# Fitting an antibody to a charged helical surface

How does a binder grip a surface where charged and oily side chains lie side by side? Covering a hydrocarbon patch is usually rewarded, but covering a charge takes away its water. The target, a DNA-binding protein from Hyphomicrobiales (possibly one domain of it), poses this problem across its helices and adjoining loops.

Target sequence: MSETQKLLREIEEFVRVSPMSETTFGRKAVNDGKLVPRLRAGGSVTLEKAADIRRFIAANAATVAGHSPAVSANRDAEITGGAA

Starting antibody Fv: VH: EVQLLESGGGLVQPGGSLRLSCAVSGIDIEFSFINWVRQAPGKGLEWIGIIIVLDITVYATWAKGRFTISRDNSKNTVYLQMNSLRAEDTAVYYCARNPGRDRRGRAMGLWGQGTLVTVSS VL: DIQMTQSPSSVSASVGDRVTITCQSSPSIGNSYLSWYQQKPGKAPKLLIYEVSNLQSGVPSRFSGSGSGTDFTLTISSLQPEDFATYYCGGSSGNSLAYTFGGGTKVEIK

A model of the two together, with the target as the first chain:
Amino acid sequence: MSETQKLLREIEEFVRVSPMSETTFGRKAVNDGKLVPRLRAGGSVTLEKAADIRRFIAANAATVAGHSPAVSANRDAEITGGAA
Amino acid sequence: EVQLLESGGGLVQPGGSLRLSCAVSGIDIEFSFINWVRQAPGKGLEWIGIIIVLDITVYATWAKGRFTISRDNSKNTVYLQMNSLRAEDTAVYYCARNPGRDRRGRAMGLWGQGTLVTVSS
Amino acid sequence: DIQMTQSPSSVSASVGDRVTITCQSSPSIGNSYLSWYQQKPGKAPKLLIYEVSNLQSGVPSRFSGSGSGTDFTLTISSLQPEDFATYYCGGSSGNSLAYTFGGGTKVEIK
Repeated sequence: MSETQKLLREIEEFVRVSPMSETTFGRKAVNDGKLVPRLRAGGSVTLEKAADIRRFIAANAATVAGHSPAVSANRDAEITGGAA
Repeated sequence: EVQLLESGGGLVQPGGSLRLSCAVSGIDIEFSFINWVRQAPGKGLEWIGIIIVLDITVYATWAKGRFTISRDNSKNTVYLQMNSLRAEDTAVYYCARNPGRDRRGRAMGLWGQGTLVTVSS
Repeated sequence: DIQMTQSPSSVSASVGDRVTITCQSSPSIGNSYLSWYQQKPGKAPKLLIYEVSNLQSGVPSRFSGSGSGTDFTLTISSLQPEDFATYYCGGSSGNSLAYTFGGGTKVEIK
């Protein structure tokens, strides 16, 4: 499995249990709502962006264990926040 | 086809440590979500924590600091390290997997049969 | 971590009875993160219903789930001998993977 395929799989599995859509994930993680379709089509990201994506996954998985931000639990609430 | 098998339970003294194993067969665990759940005798289910992609872990507030979940992909095994054990930690310990393919969200669709930990002098 | 308050703690019922079990979360849990589990003595729990109302494969249609927000219900429309067990709700809030089970409801023969 290539590094890009591993990254895509990591994103897919996280989004599956997340309130975020794939579009919201891409927008929030790297300001690119088409990230996931592009990776599926054989696109790539820089090593820096891959690290940013993985840090985003870790931050979003961990923030709710102790201190959750005062945000909506709605899946699409992240989309409205992502414009900032 | 996919199976989870807990092991490593037994008798341990208060203050001791124990490492439980959850051996997984039928799938690779690198991208799997594996939970640990315990049940004291005659009591309800109590969620301990989960390991997900990138070896990221999330714990119940009560478990943080004493319990640590880790994974060894080469052995297809998830571990629960328990430290500073107390009598109240006496329980059957289960591992449980979130299903991957059908978007059952955060439900635990596959469970092991459990391993008993007894903390007693 | 969220709280899950399950009621009743036990119910005595006869074969053929309708049984209703409730689960109340605090705070509201998001979207589709509420599940129901069945456990028989000496066995591991078994997933019955995921995402509030979806039956797990192989679960009889007499089981149903409903609810939203803070209030959720498991219904067994016509209790069968194999349904005498303890039932748990479980769930998590939207941005948290932290999971909580309810205290359980034991369904016993009257």

Every complex here is a model, and every outcome is a prediction drawn from it, not a measurement. Numbering is sequential along each chain, and antibody residues are marked heavy or light.

At the outset, heavy F31, F33 and V53 lie along the target helix carrying R9, E10, E13 and V17. Heavy L54 and I56 reach the helix around target I57, while light L97 meets target V17. A script chooses the substitutions, and each mutant is built from and compared with the current lead, initially the starting design.

## Heavy P99W and light L97R

Heavy P99 hydrogen-bonds through its backbone to target R16, and light L97 rests on target V17. What happens when they become tryptophan and arginine?

Predicted binding is greatly reduced, and the starting design stays. No reliable pose emerges. Tryptophan may reshape CDR-H3, or arginine may bring charge onto a nonpolar patch; the effects cannot be separated.

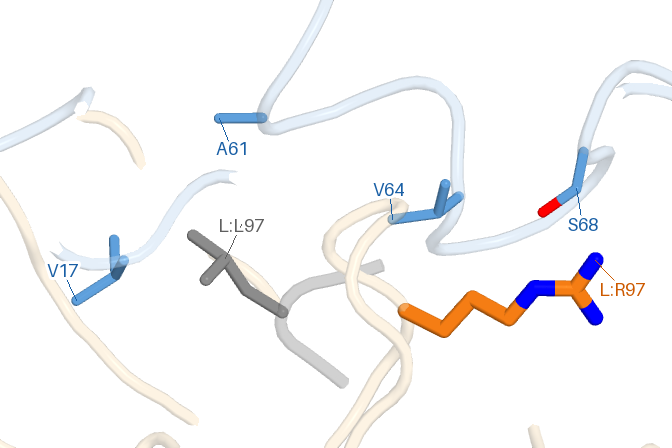
Light L97R, overlaid on the earlier pose near target V17, A61 and V64, with the old side chain gray, the new one orange and target residues blue. In every panel, a dashed line is a polar contact in that particular model; the text goes by what most predictions agree on, which may be fewer bonds.

## Heavy I56V and light G30D

Heavy I56 touches target I57 and A58, while light G30 has no steady partner. Do a shorter valine and an added aspartate matter?

Predicted binding is essentially unchanged, so neither is kept. Valine retains target A58 but lets go of I57, and aspartate finds no lasting contact. The lost touch appears dispensable in this pairing.

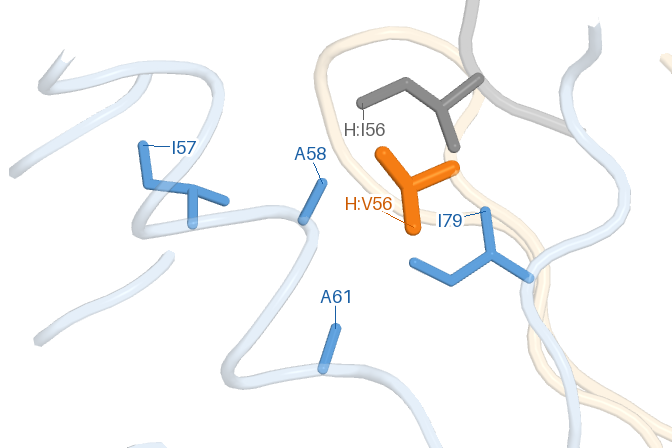
Heavy I56V beside target I57, A58 and A61.

## Heavy V53N and light Y33M

Heavy V53 lies against target E10, and light Y33 grazes target V17, S18 and P19. How do asparagine and methionine fare in their places?

The modelled interface deteriorates sharply, and both are discarded. With no dependable pose, we can only suspect that a nonpolar heavy 53, an aromatic light 33, or both are needed.

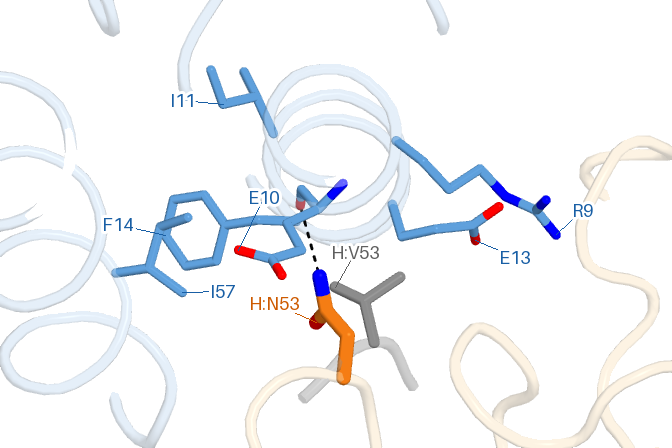
Heavy V53N near target E10, E13, F14 and I57.

## Heavy F33M/I52Q

Heavy F33 covers target E13 and V17, while heavy I52 brushes target F14 and A61. What do methionine and glutamine do here?

Computed binding goes down steeply, leaving the current lead in place. The antibody's placement becomes uncertain. Losing a flat ring could loosen the packing, as could putting an amide beside nonpolar residues.

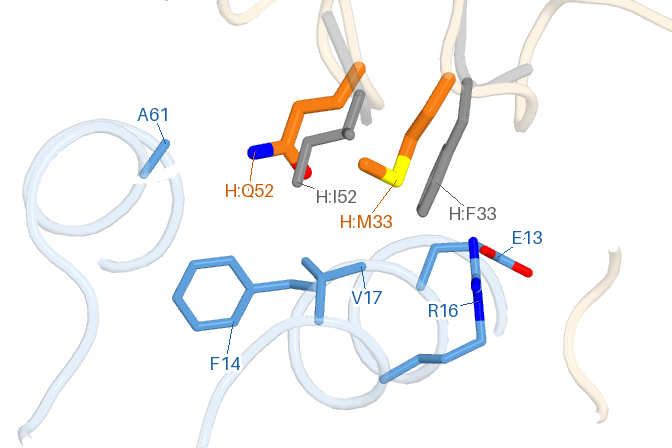
Heavy F33M/I52Q with target E13, F14, V17 and A61.

## Light G94I/N95T

In CDR-L3, light G94 skims target P19, and light N95 skims target P19, N60 and V64. What follows from giving both branched side chains?

Predicted binding stays about level, and the pair is dropped. Isoleucine settles against target P19, and threonine only grazes V64. The pose shifts and heavy P99 loses its bond to target R16, so gains and losses may cancel.

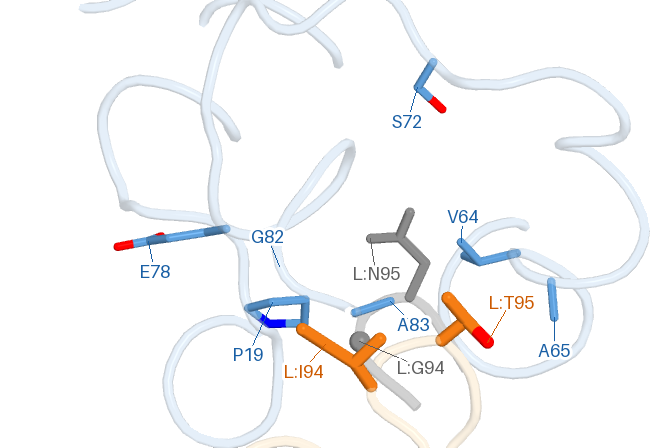
Light G94I/N95T near target P19, V64 and A65.

## Heavy R101E and light N95S

Heavy R101 sits near target R9, another positive charge, and light N95 lightly touches target P19, N60 and V64. How does the interface respond to glutamate and serine?

The modelled interface improves, and this mutant becomes the current lead. In a shifted pose, heavy E101 hydrogen-bonds through its backbone to target R16, and light S95 rests on target V64. Relief of charge repulsion is a plausible reason, although neither substitution is tested alone.

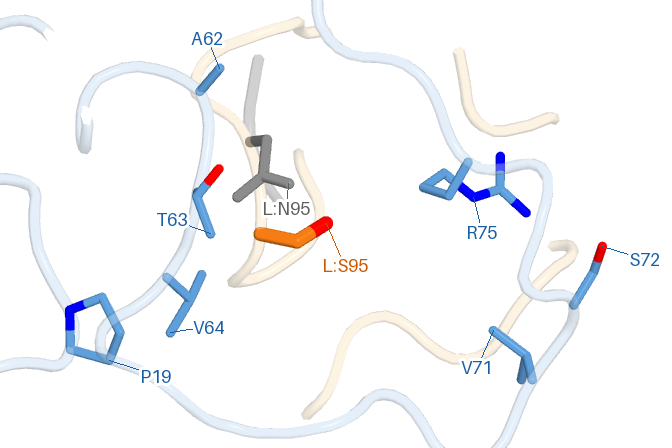
Light N95S among target P19, A62, T63 and V64.

## Heavy F31G

Heavy F31, in CDR-H1, spreads across target M1, K6, R9 and E10. What if its side chain is removed?

The substitution is computed to be strongly unfavorable and is rejected. No trustworthy pose remains. Charged side chains have hydrocarbon stems, and the ring probably uses these as a platform; glycine offers nothing comparable and may also loosen the loop.

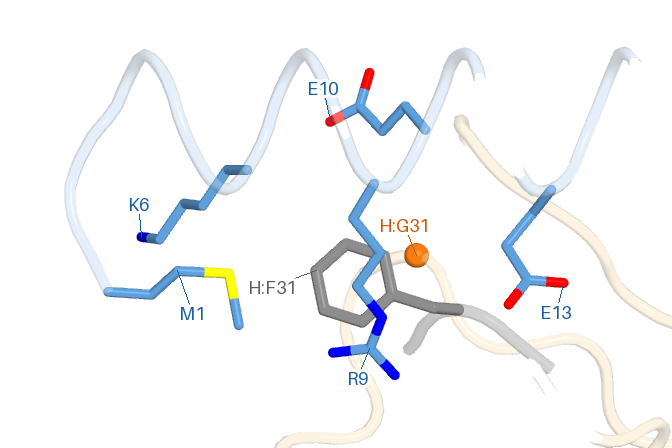
Heavy F31G facing target M1, K6, R9 and E10.

## Heavy F31D/R104N

Heavy F31 has positive target K6 and R9 among its neighbors, and heavy R104 bonds to the backbone of target S18. What should we expect from aspartate and asparagine?

Computed binding falls a long way, and neither is retained. The model settles on no clear arrangement. Aspartate lacks the ring's surface and may repel target E10, while asparagine may be too short to preserve the backbone bond.

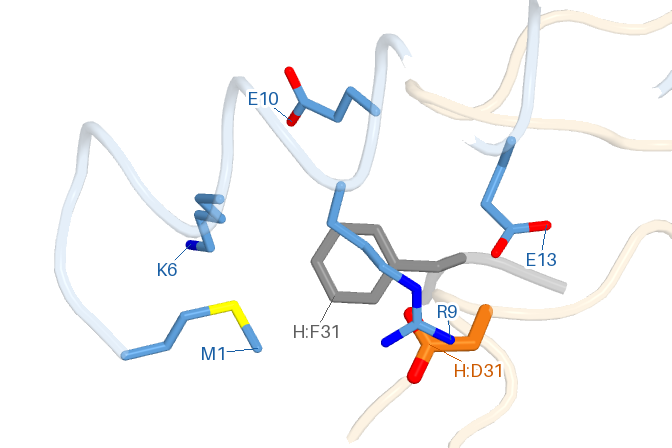
Heavy F31D, overlaid on the earlier pose beside target M1, K6, R9 and E10.

## Light S95D

Light S95 leans on target V64. Does a negative charge here make a difference?

Predicted binding is about the same, so serine stays. Aspartate holds no steady contact, the pose moves, and light L97 leaves target A61. This tolerance hints that the earlier gain owes more to heavy R101E, without proving it.

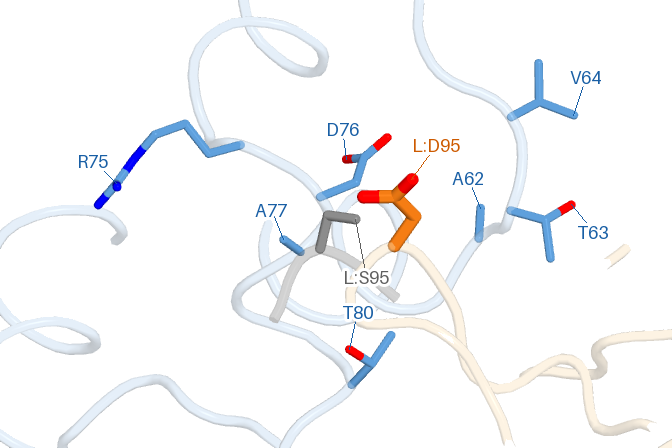
Light S95D near target A62, T63 and V64.

## Heavy F33Y/G105M

Heavy F33 sits over target E13 and V17, and heavy G105 shares a backbone-to-backbone hydrogen bond with target R16. What comes of adding a hydroxyl to one and a side chain to the other?

The pair is predicted to impair binding severely and is set aside. No convincing pose is found. The hydroxyl may be buried without a partner, or methionine may disturb a loop shape that needs glycine.

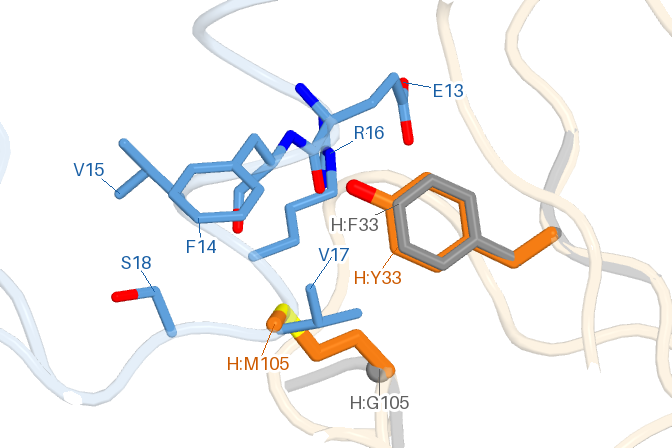
Heavy F33Y/G105M, overlaid on the earlier pose with target E13, R16 and V17.

## Heavy F31W

Return to heavy F31, lying across target M1, K6, R9 and E10. How does a larger aromatic side chain compare?

The modelled interface deteriorates badly, and phenylalanine remains. Again the pose is unresolved. Since glycine and tryptophan each fare poorly alone, the position seems to need a particular size and shape, beyond aromatic character.

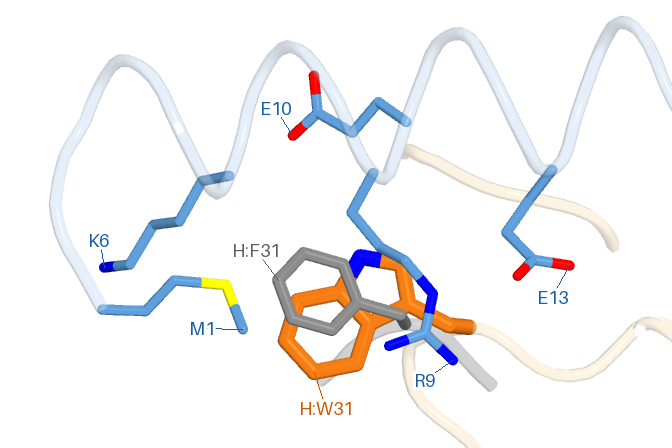
Heavy F31W against target M1, K6, R9 and E10.

## Light G30L/Y33F

In CDR-L1, light G30 makes no lasting contact, while light Y33 rests on target P19. What happens when both become more hydrophobic?

Computed binding goes up, and both substitutions join the current lead. Leucine reaches target P19, phenylalanine covers V17 and P19, and light L97 gains a backbone-to-backbone bond with target A61. Valine and proline offer a nonpolar surface that plausibly suits the pair, though the credit cannot be divided.

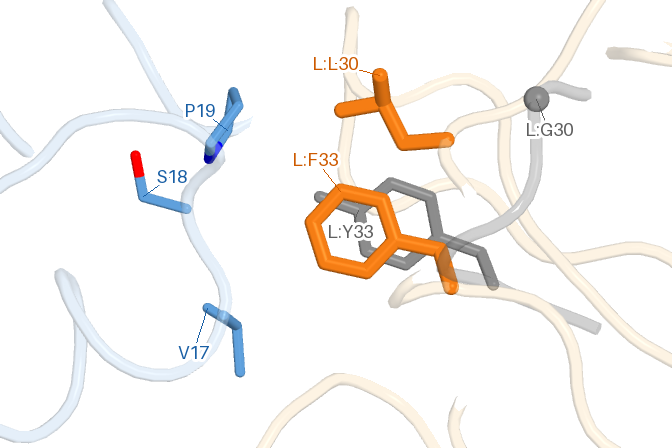
Light G30L/Y33F beside target V17, S18 and P19.

## Light F33N

Light F33 now covers target V17 and P19. What does a small amide do in its place?

Predicted binding is sharply reduced, so the ring stays. Asparagine scarcely reaches target V17, the pose shifts, and heavy R106 loses its bond to that residue's backbone. The ring may help seat both chains, which would also fit the earlier methionine result.

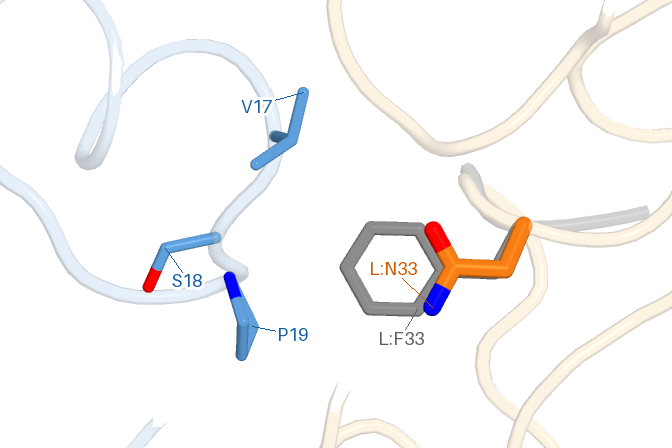
Light F33N with target V17, S18 and P19.

## Heavy L54Y

Heavy L54, in CDR-H2, nestles against target E10, R54 and I57. How does tyrosine fare among these charged and nonpolar neighbors?

It is computed to be highly unfavorable and is not kept. Tyrosine retains those neighbors, adds target A58 and hydrogen-bonds to E10. As the pose shifts, heavy V58 reaches target A65, and light S96 and L97 form backbone bonds with target V64. However, heavy F31, V53 and I56 lose target M1, E10 and I57, respectively. The bulk may pry apart packing that matters more than the additions.

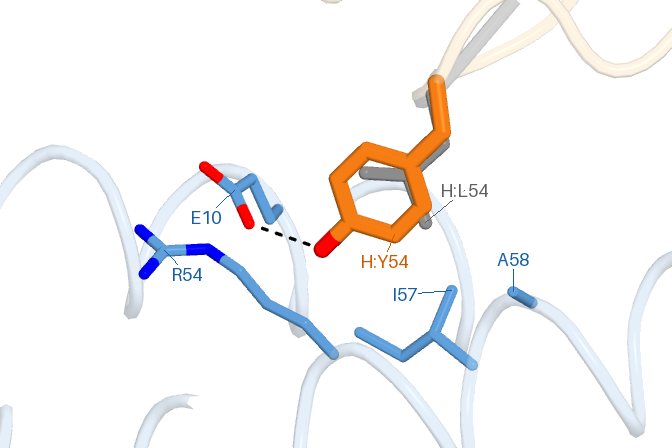
Heavy L54Y near target E10, R54, I57 and A58, with the old binder overlaid on the new pose.

## Heavy V53K

Heavy V53 touches the acidic target E10. What if it becomes a positively charged lysine?

Computed binding drops steeply, and valine is retained. There is no reliable pose to inspect. Together with the asparagine mutant, this suggests a snug spot for a compact nonpolar group, despite the nearby charge.

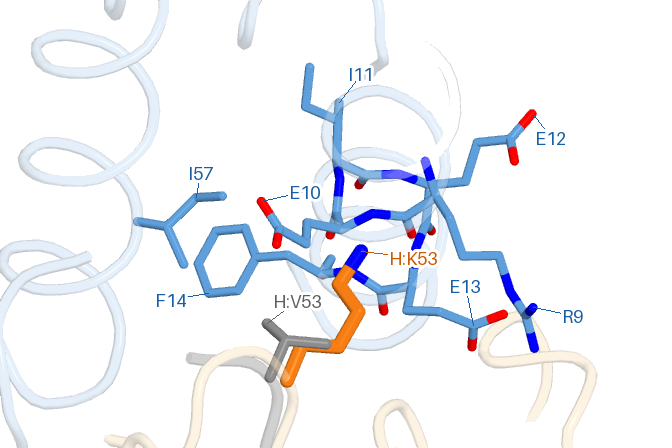
Heavy V53K, overlaid on the earlier pose near target E10, E13, F14 and I57.

## Heavy L54A

Heavy L54 still contacts target E10, R54 and I57. What follows from trimming it to alanine?

The substitution is predicted to improve binding and enters the current lead. Alanine touches only target R54, but the antibody resettles: heavy V53 gains target E13, and light S95 and S96 bond to the backbones of target N60 and T63. Heavy G105 loses its bond to target R16, and light F33 its packing on target V17 and P19. Less bulk apparently permits a better overall seating, consistent with the tyrosine result.

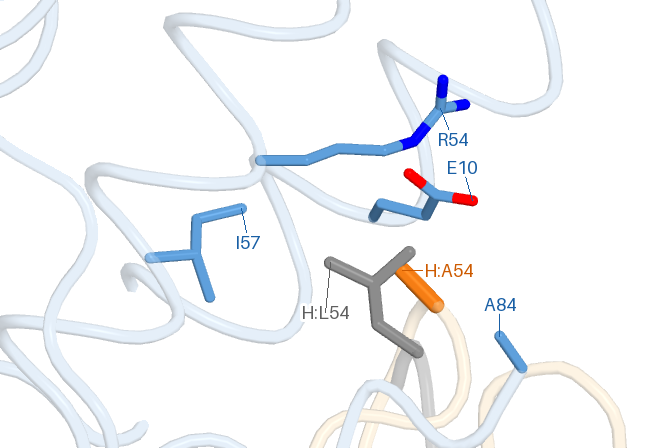
Heavy L54A beside target E10, R54 and I57.

## Heavy A54Y and light L97Y

Heavy A54 touches target R54, while light L97 lies on target V17 and A61 and bonds to the latter's backbone. What does tyrosine at both positions bring?

The modelled interface deteriorates greatly, and the current lead stands. Heavy Y54 bonds to target E10 and contacts R54, I57 and A58; light Y97 keeps target V17 but trades A61 for V64. The shifted pose adds contacts with target I57, A61 and A65, yet heavy F31 loses target M1 and R9, and heavy V53 loses target E10. This echoes heavy L54Y and suggests crowding, though light Y97 may contribute.

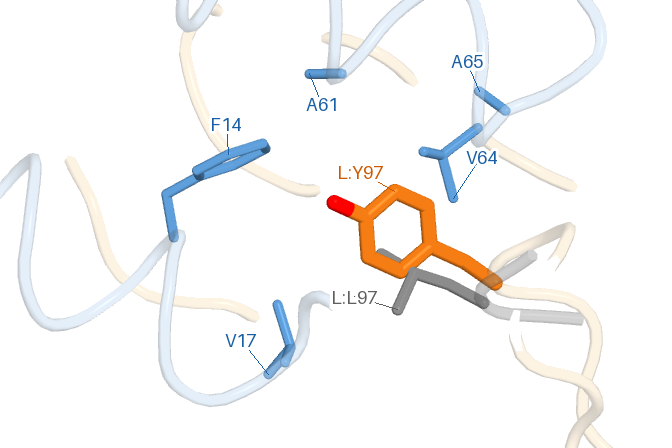
Light L97Y near target V17, A61 and V64, with the old binder overlaid on the new pose.

## What does this target want?

The best design carries heavy L54A/R101E and light G30L/Y33F/N95S. Its predicted binding is greatly improved over the start, and its interface is modelled with confidence.

Final sequence: VH: EVQLLESGGGLVQPGGSLRLSCAVSGIDIEFSFINWVRQAPGKGLEWIGIIIVADITVYATWAKGRFTISRDNSKNTVYLQMNSLRAEDTAVYYCARNPGEDRRGRAMGLWGQGTLVTVSS VL: DIQMTQSPSSVSASVGDRVTITCQSSPSILNSFLSWYQQKPGKAPKLLIYEVSNLQSGVPSRFSGSGSGTDFTLTISSLQPEDFATYYCGGSSGSSLAYTFGGGTKVEIK

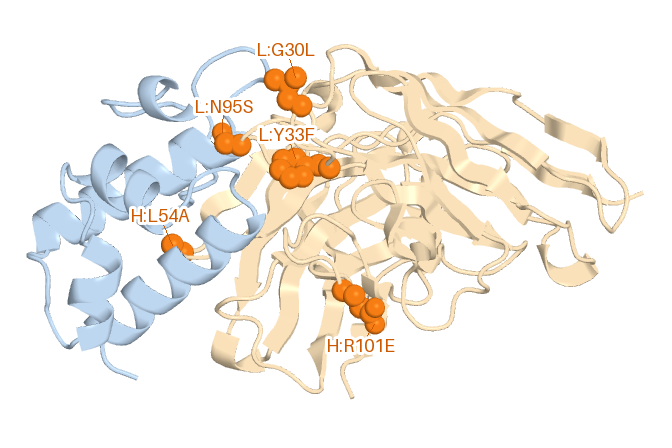
The final complex, with the target pale blue, the binder pale orange and side chains that differ from the start as orange spheres.

The predictions favor well-fitted nonpolar side chains along the charged helix: phenylalanine at heavy 31 over target M1, K6, R9 and E10, and valine at heavy 53 against target E10 and E13. Heavy F33 and light L97, both on target V17, also seem worth preserving, though they are changed only in pairs. At the other helix, a small heavy 54 is preferred beside target R54, while heavy I56 and V58 cover target I57, A58, A61 and A62.

Hydrogen bonds from heavy R106 and light S95, S96 and L97 to the target's backbone complete the modelled interface, although light 95 tolerates several side chains. An aromatic light 33 is favored, even though its direct packing fades in the final pose. Leucine at light 30 and glutamate at heavy 101 each belong to a favorable pair.

The predictions argue against shrinking or enlarging heavy F31, polar groups at heavy 53, a large ring at heavy 54 and, more tentatively, positive charge near target R9. They favor keeping the heavy chain seated around target E10 over gaining contacts elsewhere at its expense.